# Side-chain replacements in a minibinder against SsgA

The target was the sporulation and cell division protein SsgA.

Target sequence: MSVVEQYARAHIVSDAVIPEDAAVPVMLRYDPDADPRSVRVALPGPHEWTVARSLLEQGLRAPTAGGDVRVWPCGRVQAVVEFHSAQGVSVVQFESKALLRFLRRTYMATAPVSH

Starting minibinder sequence: QSIEDYEAYDADGNLVIKGGKPVRPEVPPNKTWYIKMPGRTVPVRMELLGDGAPATVDEDLSSAEARNILRLLLMIRKLLERQ

All structures and outcomes described here were predicted by computation, and none was measured in an experiment.

## The binding helix and its neighboring loops

The first trial changed binder Arg77 to Gln and was computed to be unfavorable against the starting design, which served as the initial reference. From the binder's helix, Arg77 had formed a salt bridge with target Glu82. The shorter, neutral glutamine found no lasting partner, suggesting that the charge pair mattered.

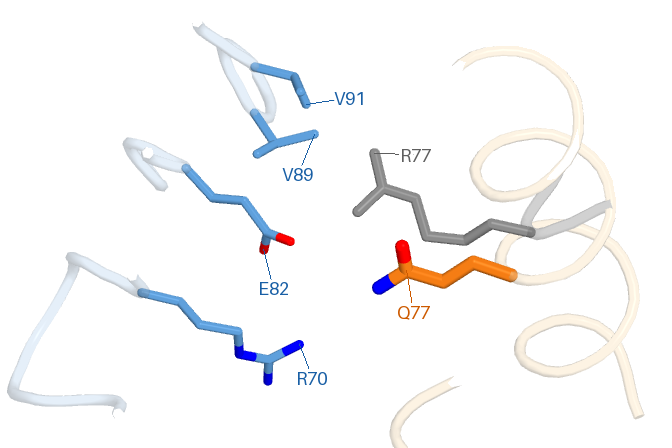
Binder Arg77 to Gln, with the old side chain in gray, the new one in orange, and target Arg70, Glu82, Val89 and Val91 in blue. Here and below, any dashes link polar atoms that lie close in one sampled model; a bond that most other predictions lack is treated as absent in the text.

The second trial combined Asp60 to Gly and Leu61 to Arg in a binder loop with Leu74 to Tyr in the helix, and the computed effect was strongly unfavorable. Leu74 had rested against target Val13, Ser14 and Val91, while the loop residues had made little or no contact. The variant could not be placed reliably on the target. Tyrosine may have been too bulky, but no single replacement could be blamed.

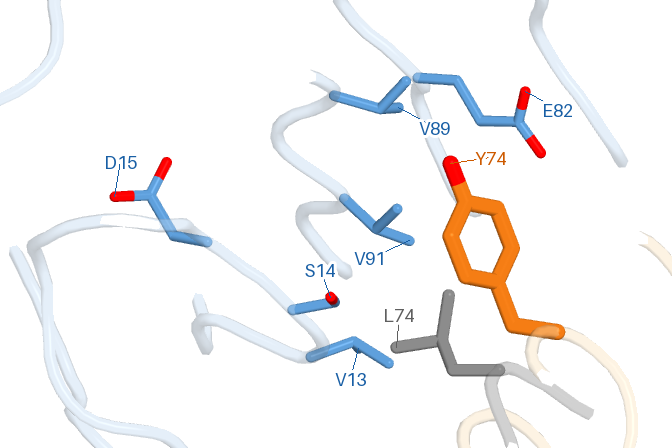
Binder Leu74 to Tyr, with target Val13, Ser14 and Val91.

Changing binder Ala55 to Gly, Asp58 to Ile and Arg67 to Lys together was computed to be unfavorable. Helix residue Arg67 had hydrogen-bonded to target His11 and lain against both His11 and Val13; lysine, lacking the broad guanidinium group, instead paired with target Asp21. In the loop, Gly55 lost alanine's contact with target Trp72, and position 58 contributed little in either form. A new salt bridge from binder Asp51 to target Arg70 apparently did not compensate.

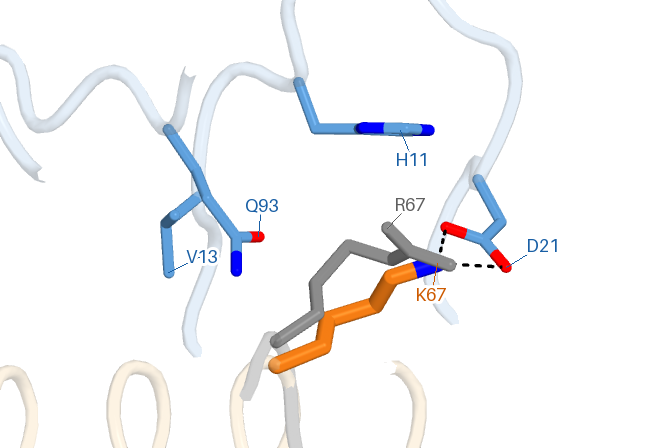
Binder Arg67 to Lys, with target His11, Val13, Asp21 and Gln93.

The helix replacements Ala66 to Gln, Leu70 to Asp and Lys78 to Arg were jointly computed to be strongly unfavorable. Binder Ala66 had contacted target Gln78, Lys78 had paired with target Asp15, and Leu70 had sat among target Val13, Trp72, Cys74, Val80 and Gln93. No dependable binding arrangement emerged for the variant. The cost of burying a carboxylate in that largely nonpolar patch was a plausible cause, although it was not isolated.

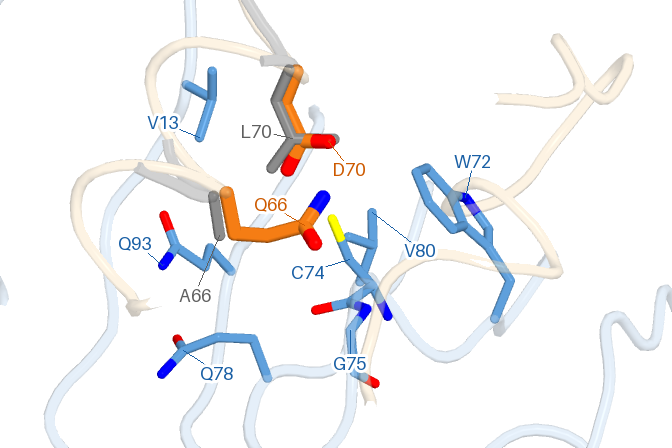
Binder Leu70 to Asp and Ala66 to Gln, overlaid on the earlier pose, with target Val13, Trp72, Gln78 and Val80.

The fifth trial, binder Leu48 to Ala with Pro54 to Asn and Ser63 to Ala, gave an unfavorable prediction. Strand position 48 had no persistent contact before or after, and loop residue Asn54 kept proline's contacts with target Pro63 and Trp72. In the helix, Ala63 retained a backbone hydrogen bond to target Gln93 but lost the one made by the serine hydroxyl. That loss, or altered folding around the other replacements, could have been responsible.

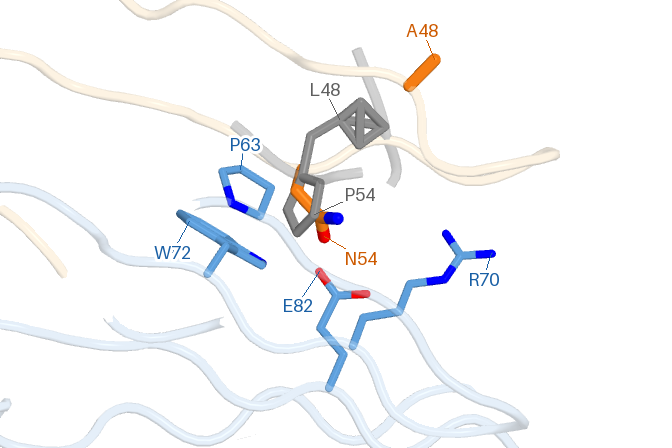
Binder Pro54 to Asn and Leu48 to Ala, with target Pro63, Arg70, Trp72 and Glu82.

## The surface around target Trp72 and Cys74

Binder Leu70 to Ile was computed to be favorable, and this variant became the reference. Isoleucine kept the contacts with target Val13, Cys74, Val80 and Gln93, though not Trp72. Elsewhere, binder Ala55 reached target Pro63, and binder Arg67 gained a salt bridge to target Asp21 and contact with target Gln93. Branching nearer the backbone may have seated the helix better.

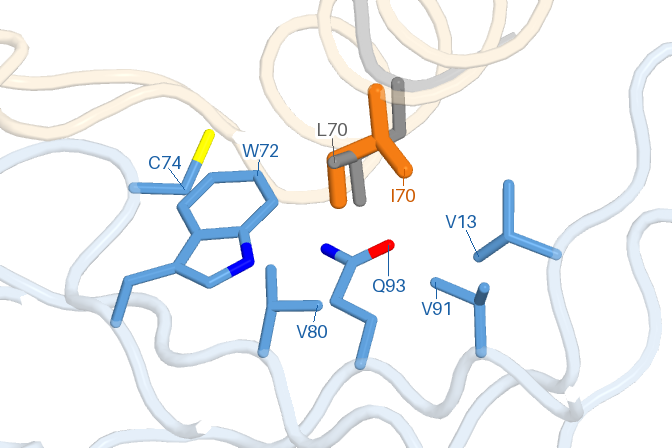
Binder Leu70 to Ile, with target Val13, Trp72, Cys74 and Val80.

One helical turn away, binder Ala66 to Met was computed to be strongly unfavorable. Methionine kept the contact with target Gln78 and added Cys74, but binder Ser63 lost a hydrogen bond to target Gln93 and binder Ala55 left target Pro63. The longer side chain probably disturbed a close approach between helix and target.

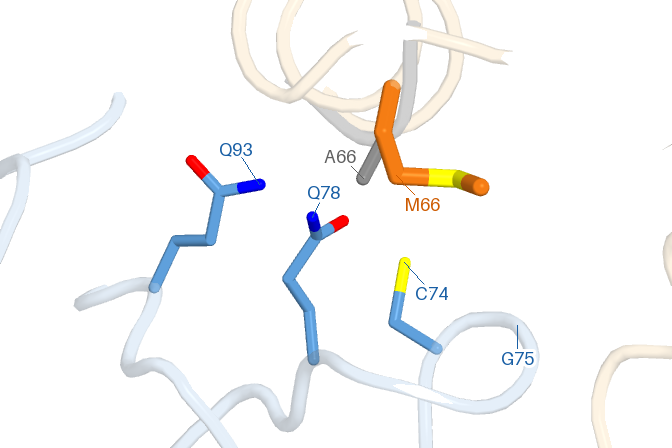
Binder Ala66 to Met, with target Cys74, Gly75, Gln78 and Gln93.

For binder Ala66 to Leu, the prediction was also strongly unfavorable. Leucine touched target Cys74 instead of Gln78, the same Ser63 and Ala55 contacts disappeared, and binder Ile70 separated from target Val80. Both larger hydrophobic residues thus pointed to a shortage of room at position 66.

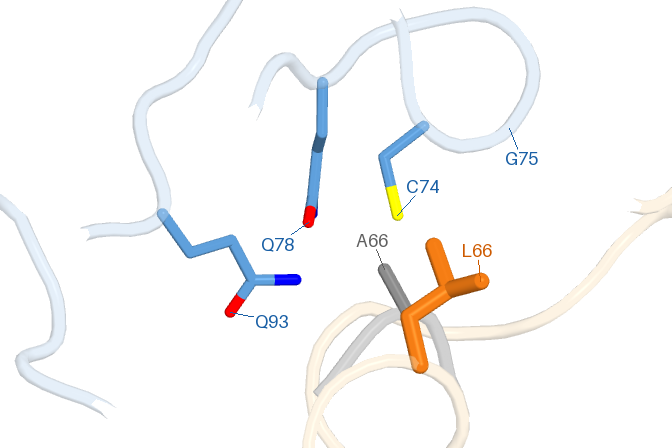
Binder Ala66 to Leu, with target Cys74, Gly75, Gln78 and Gln93.

The loop replacement Leu49 to Phe was computed to be neutral and was not retained. Leucine had lain against target Pro63, Thr64, Ala65 and Arg70, and phenylalanine kept all but Ala65. Although binder Ala55 and Arg67 lost some packing, the site appeared to accept an aromatic ring without benefiting from it.

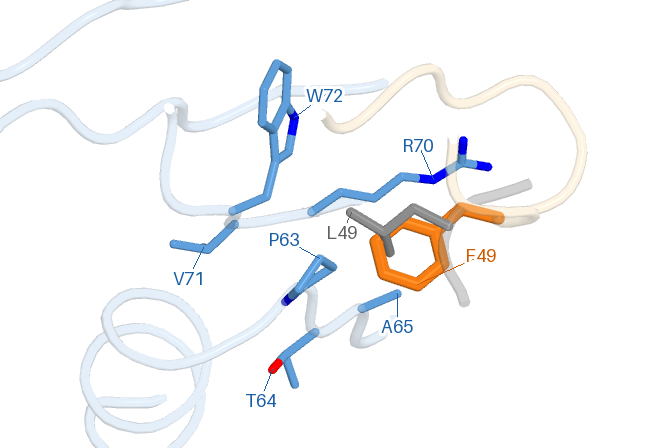
Binder Leu49 to Phe, with target Pro63, Thr64, Ala65 and Arg70.

When binder Leu49 to Phe was combined with Ile70 to Leu and Glu81 to Leu, the computed result was unfavorable. Phe49 contacted target Pro63 and Ala65, Leu70 regained target Trp72, and helix position 81 remained unengaged. Binder Met75, among others, lost packing, in its case against target Asp15. Since Phe49 alone had been neutral, undoing the earlier gain at position 70 was the likeliest explanation, though Leu81 might have contributed.

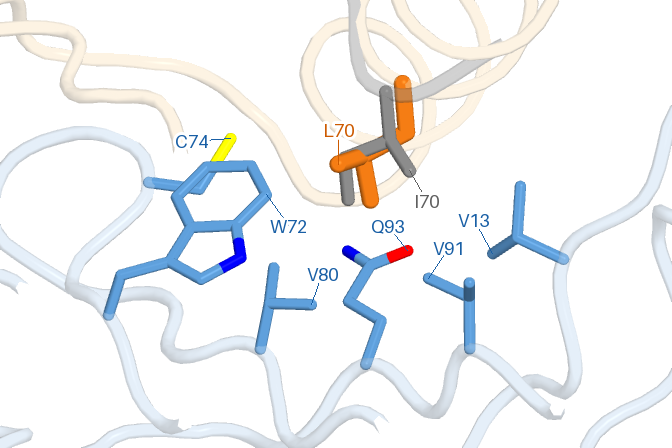
Binder Ile70 to Leu, with target Val13, Trp72, Cys74 and Val80.

Binder Ile70 to Val made no appreciable computed difference, so isoleucine stayed. The smaller valine contacted only target Val13 and Trp72, while binder Arg67 gained a backbone hydrogen bond to target Gln93. Valine and isoleucine both branch at the beta carbon, unlike leucine, which suggested that shape mattered more here than the extent of contact.

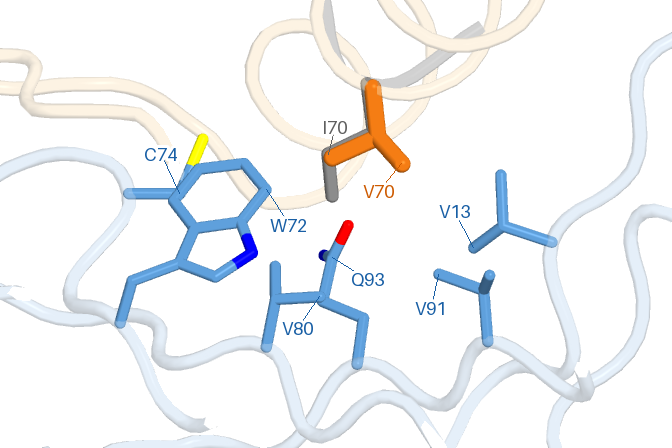
Binder Ile70 to Val, with target Val13, Trp72, Cys74 and Val80.

The twelfth trial, binder Leu61 to Lys, was computed to be unfavorable. In the reference, this loop leucine covered target Cys74 and Gly75, whereas lysine only grazed them and Gln78. Binder Pro54, Ala55 and Met75 also lost contacts. A charged side chain that prefers solvent may have anchored the loop less well.

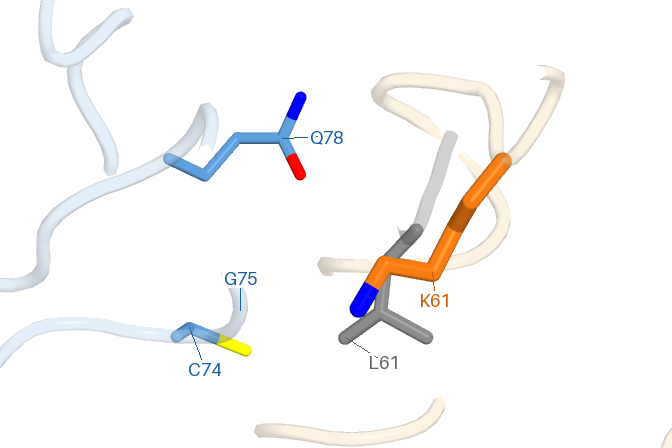
Binder Leu61 to Lys, with target Cys74, Gly75 and Gln78.

## Polar contacts along the helix

Changing binder Arg71 to Asp was unfavorable in the prediction. Arginine had hydrogen-bonded to the backbone of target Ser14 and leaned on Pro19, while aspartate merely brushed target Val13. Aspartate lacks arginine's reach and hydrogen-bond donors, and its charge was probably ill suited to a target loop carrying Asp15, Glu20 and Asp21.

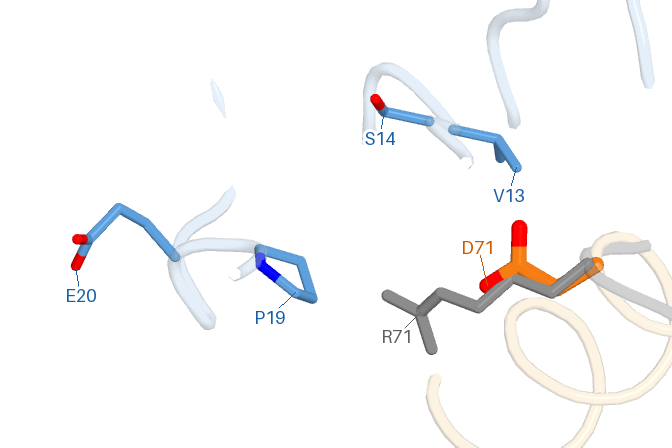
Binder Arg71 to Asp, with target Val13, Ser14, Pro19 and Glu20.

Together, binder Ala55 to His, Ser63 to Gln and Leu74 to Asp were computed to be unfavorable. His55 still touched target Pro63. Gln63 kept the backbone bond to target Gln93, moved its side-chain bond to target Glu95 and contacted target Gln78. Asp74 exchanged leucine's packing against target Ser14 and Val91 for a hydrogen bond to Ser14. The new polar bonds may not have repaid the lost nonpolar contact, but the individual effects were not separable.

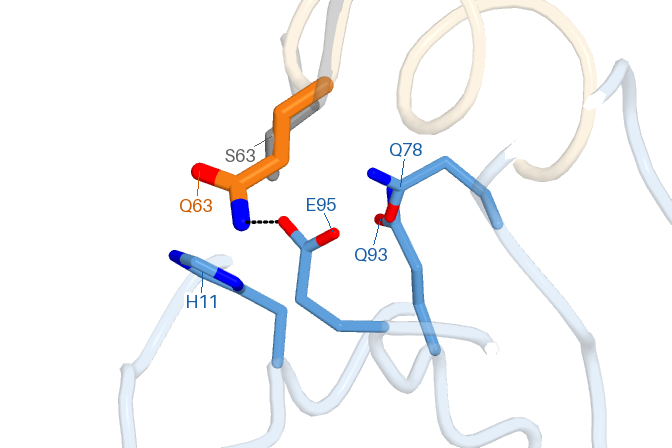
Binder Ser63 to Gln, with target His11, Gln78, Gln93 and Glu95.

## The strand and loop facing target Pro63

The fifteenth trial changed binder Asp51 to Met, Gly52 to Pro and Ala55 to Ile, and was computed to be strongly favorable; all three passed into the new reference. Strand positions 51 and 52 had lacked stable contacts. Now Met51 lay across target Pro63, Thr64, Arg70 and Trp72, Pro52 met target Trp72, and loop position 55 shifted from target Pro63 to Cys74. Broader nonpolar coverage, perhaps with a stiffer backbone, probably explained the gain, which belonged to the set as a whole.

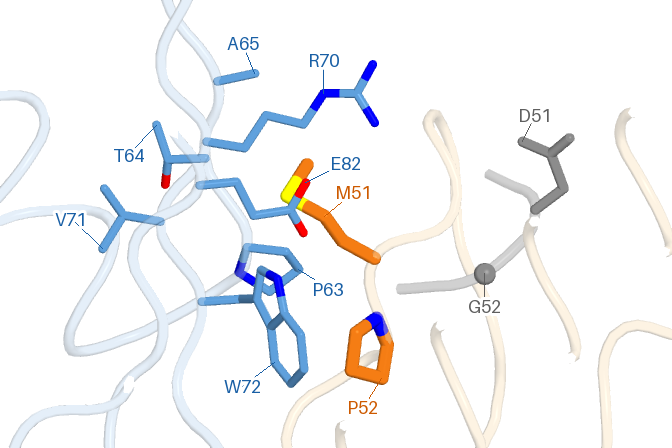
Binder Asp51 to Met and Gly52 to Pro, with the old binder overlaid on the new pose, beside target Pro63, Thr64, Arg70 and Trp72.

In the adjoining loop, binder Ala53 to Ser was computed to be strongly unfavorable. Alanine had made only glancing contact with target Pro63, and serine was similarly marginal against target Pro63 and Pro73. The contacts did not explain so large an effect.

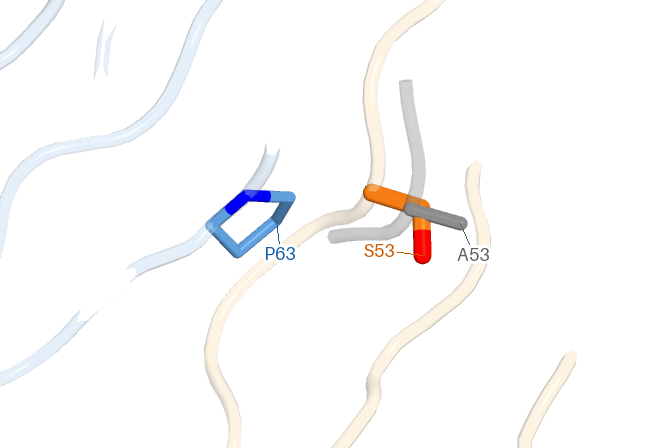
Binder Ala53 to Ser, with target Pro63.

## The helix beside target Asp15

Binder Met75 to Leu produced a strongly unfavorable prediction. Methionine had rested against target Asp15, a contact that leucine did not maintain. Farther away, binder Leu49 lost its backbone hydrogen bond to target Arg70, and the contacts of binder residues 53 to 55 were rearranged. The local change may therefore have shifted the binder more widely.

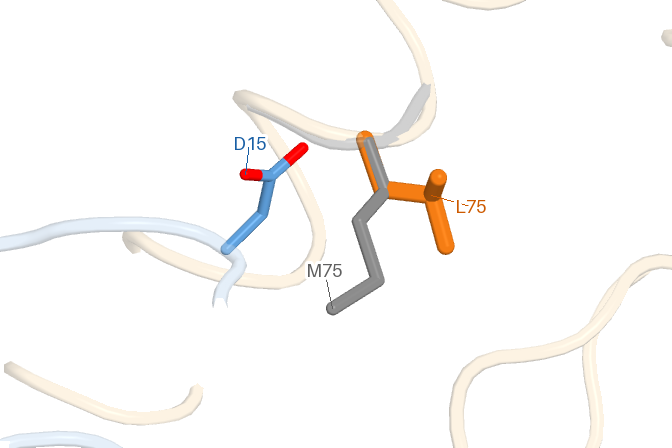
Binder Met75 to Leu, with target Asp15.

With binder Met75 to Ile, the computed outcome was essentially unchanged, and the reference kept methionine. Isoleucine preserved the contact with target Asp15, and binder Val57 gained a backbone hydrogen bond to target Arg76. Keeping that Asp15 contact, rather than hydrophobicity alone, seemed to distinguish methionine and isoleucine from leucine.

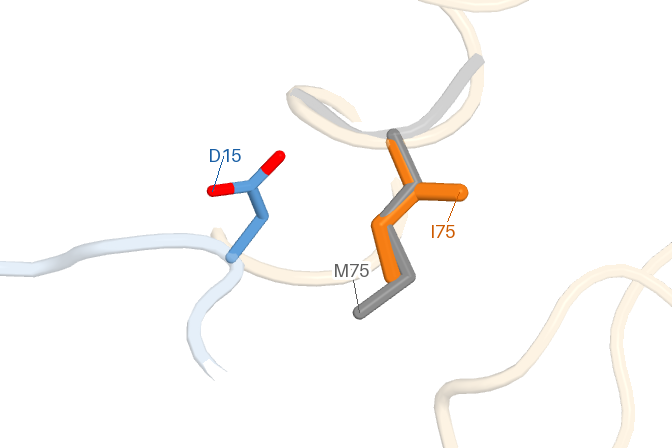
Binder Met75 to Ile, with target Asp15.

## The interface as a whole

The best design came from the fifteenth trial and was computed to be far more favorable than the start. It carried Asp51 to Met, Gly52 to Pro, Ala55 to Ile and Leu70 to Ile, and its interface was predicted with confidence.

Final minibinder sequence: QSIEDYEAYDADGNLVIKGGKPVRPEVPPNKTWYIKMPGRTVPVRMELLGMPAPITVDEDLSSAEARNIIRLLLMIRKLLERQ

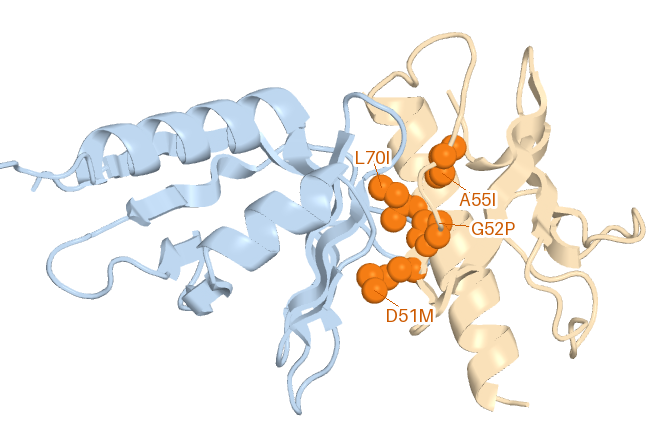
The final complex, with the target in pale blue, the binder in pale orange, and side chains that differ from the start as orange spheres.

The predictions favored a nonpolar center with polar contacts around it. Binder position 70 was best served by isoleucine or valine, facing the patch formed by target Val13, Trp72, Cys74 and Val80. Binder Met51, Pro52 and Ile55 jointly extended coverage over target Pro63, Trp72 and Cys74, while binder Leu61 and Leu74 met target Cys74 and Val91, respectively. Methionine or isoleucine suited position 75.

Around this center, the preferred design matched acidic target residues with basic side chains: binder Arg67 and Arg71 with target Asp21, Arg77 with target Glu82, and Lys78 with target Asp15. Binder Ser63 hydrogen-bonded to target Gln93.

The predictions argued for keeping alanine at binder positions 53 and 66, and against lysine at 61, leucine at 75 and loss of the positive charge at 71 or 77. Aspartate at 70 or 74 and tyrosine at 74 also appeared best avoided, although that evidence came only from combined replacements.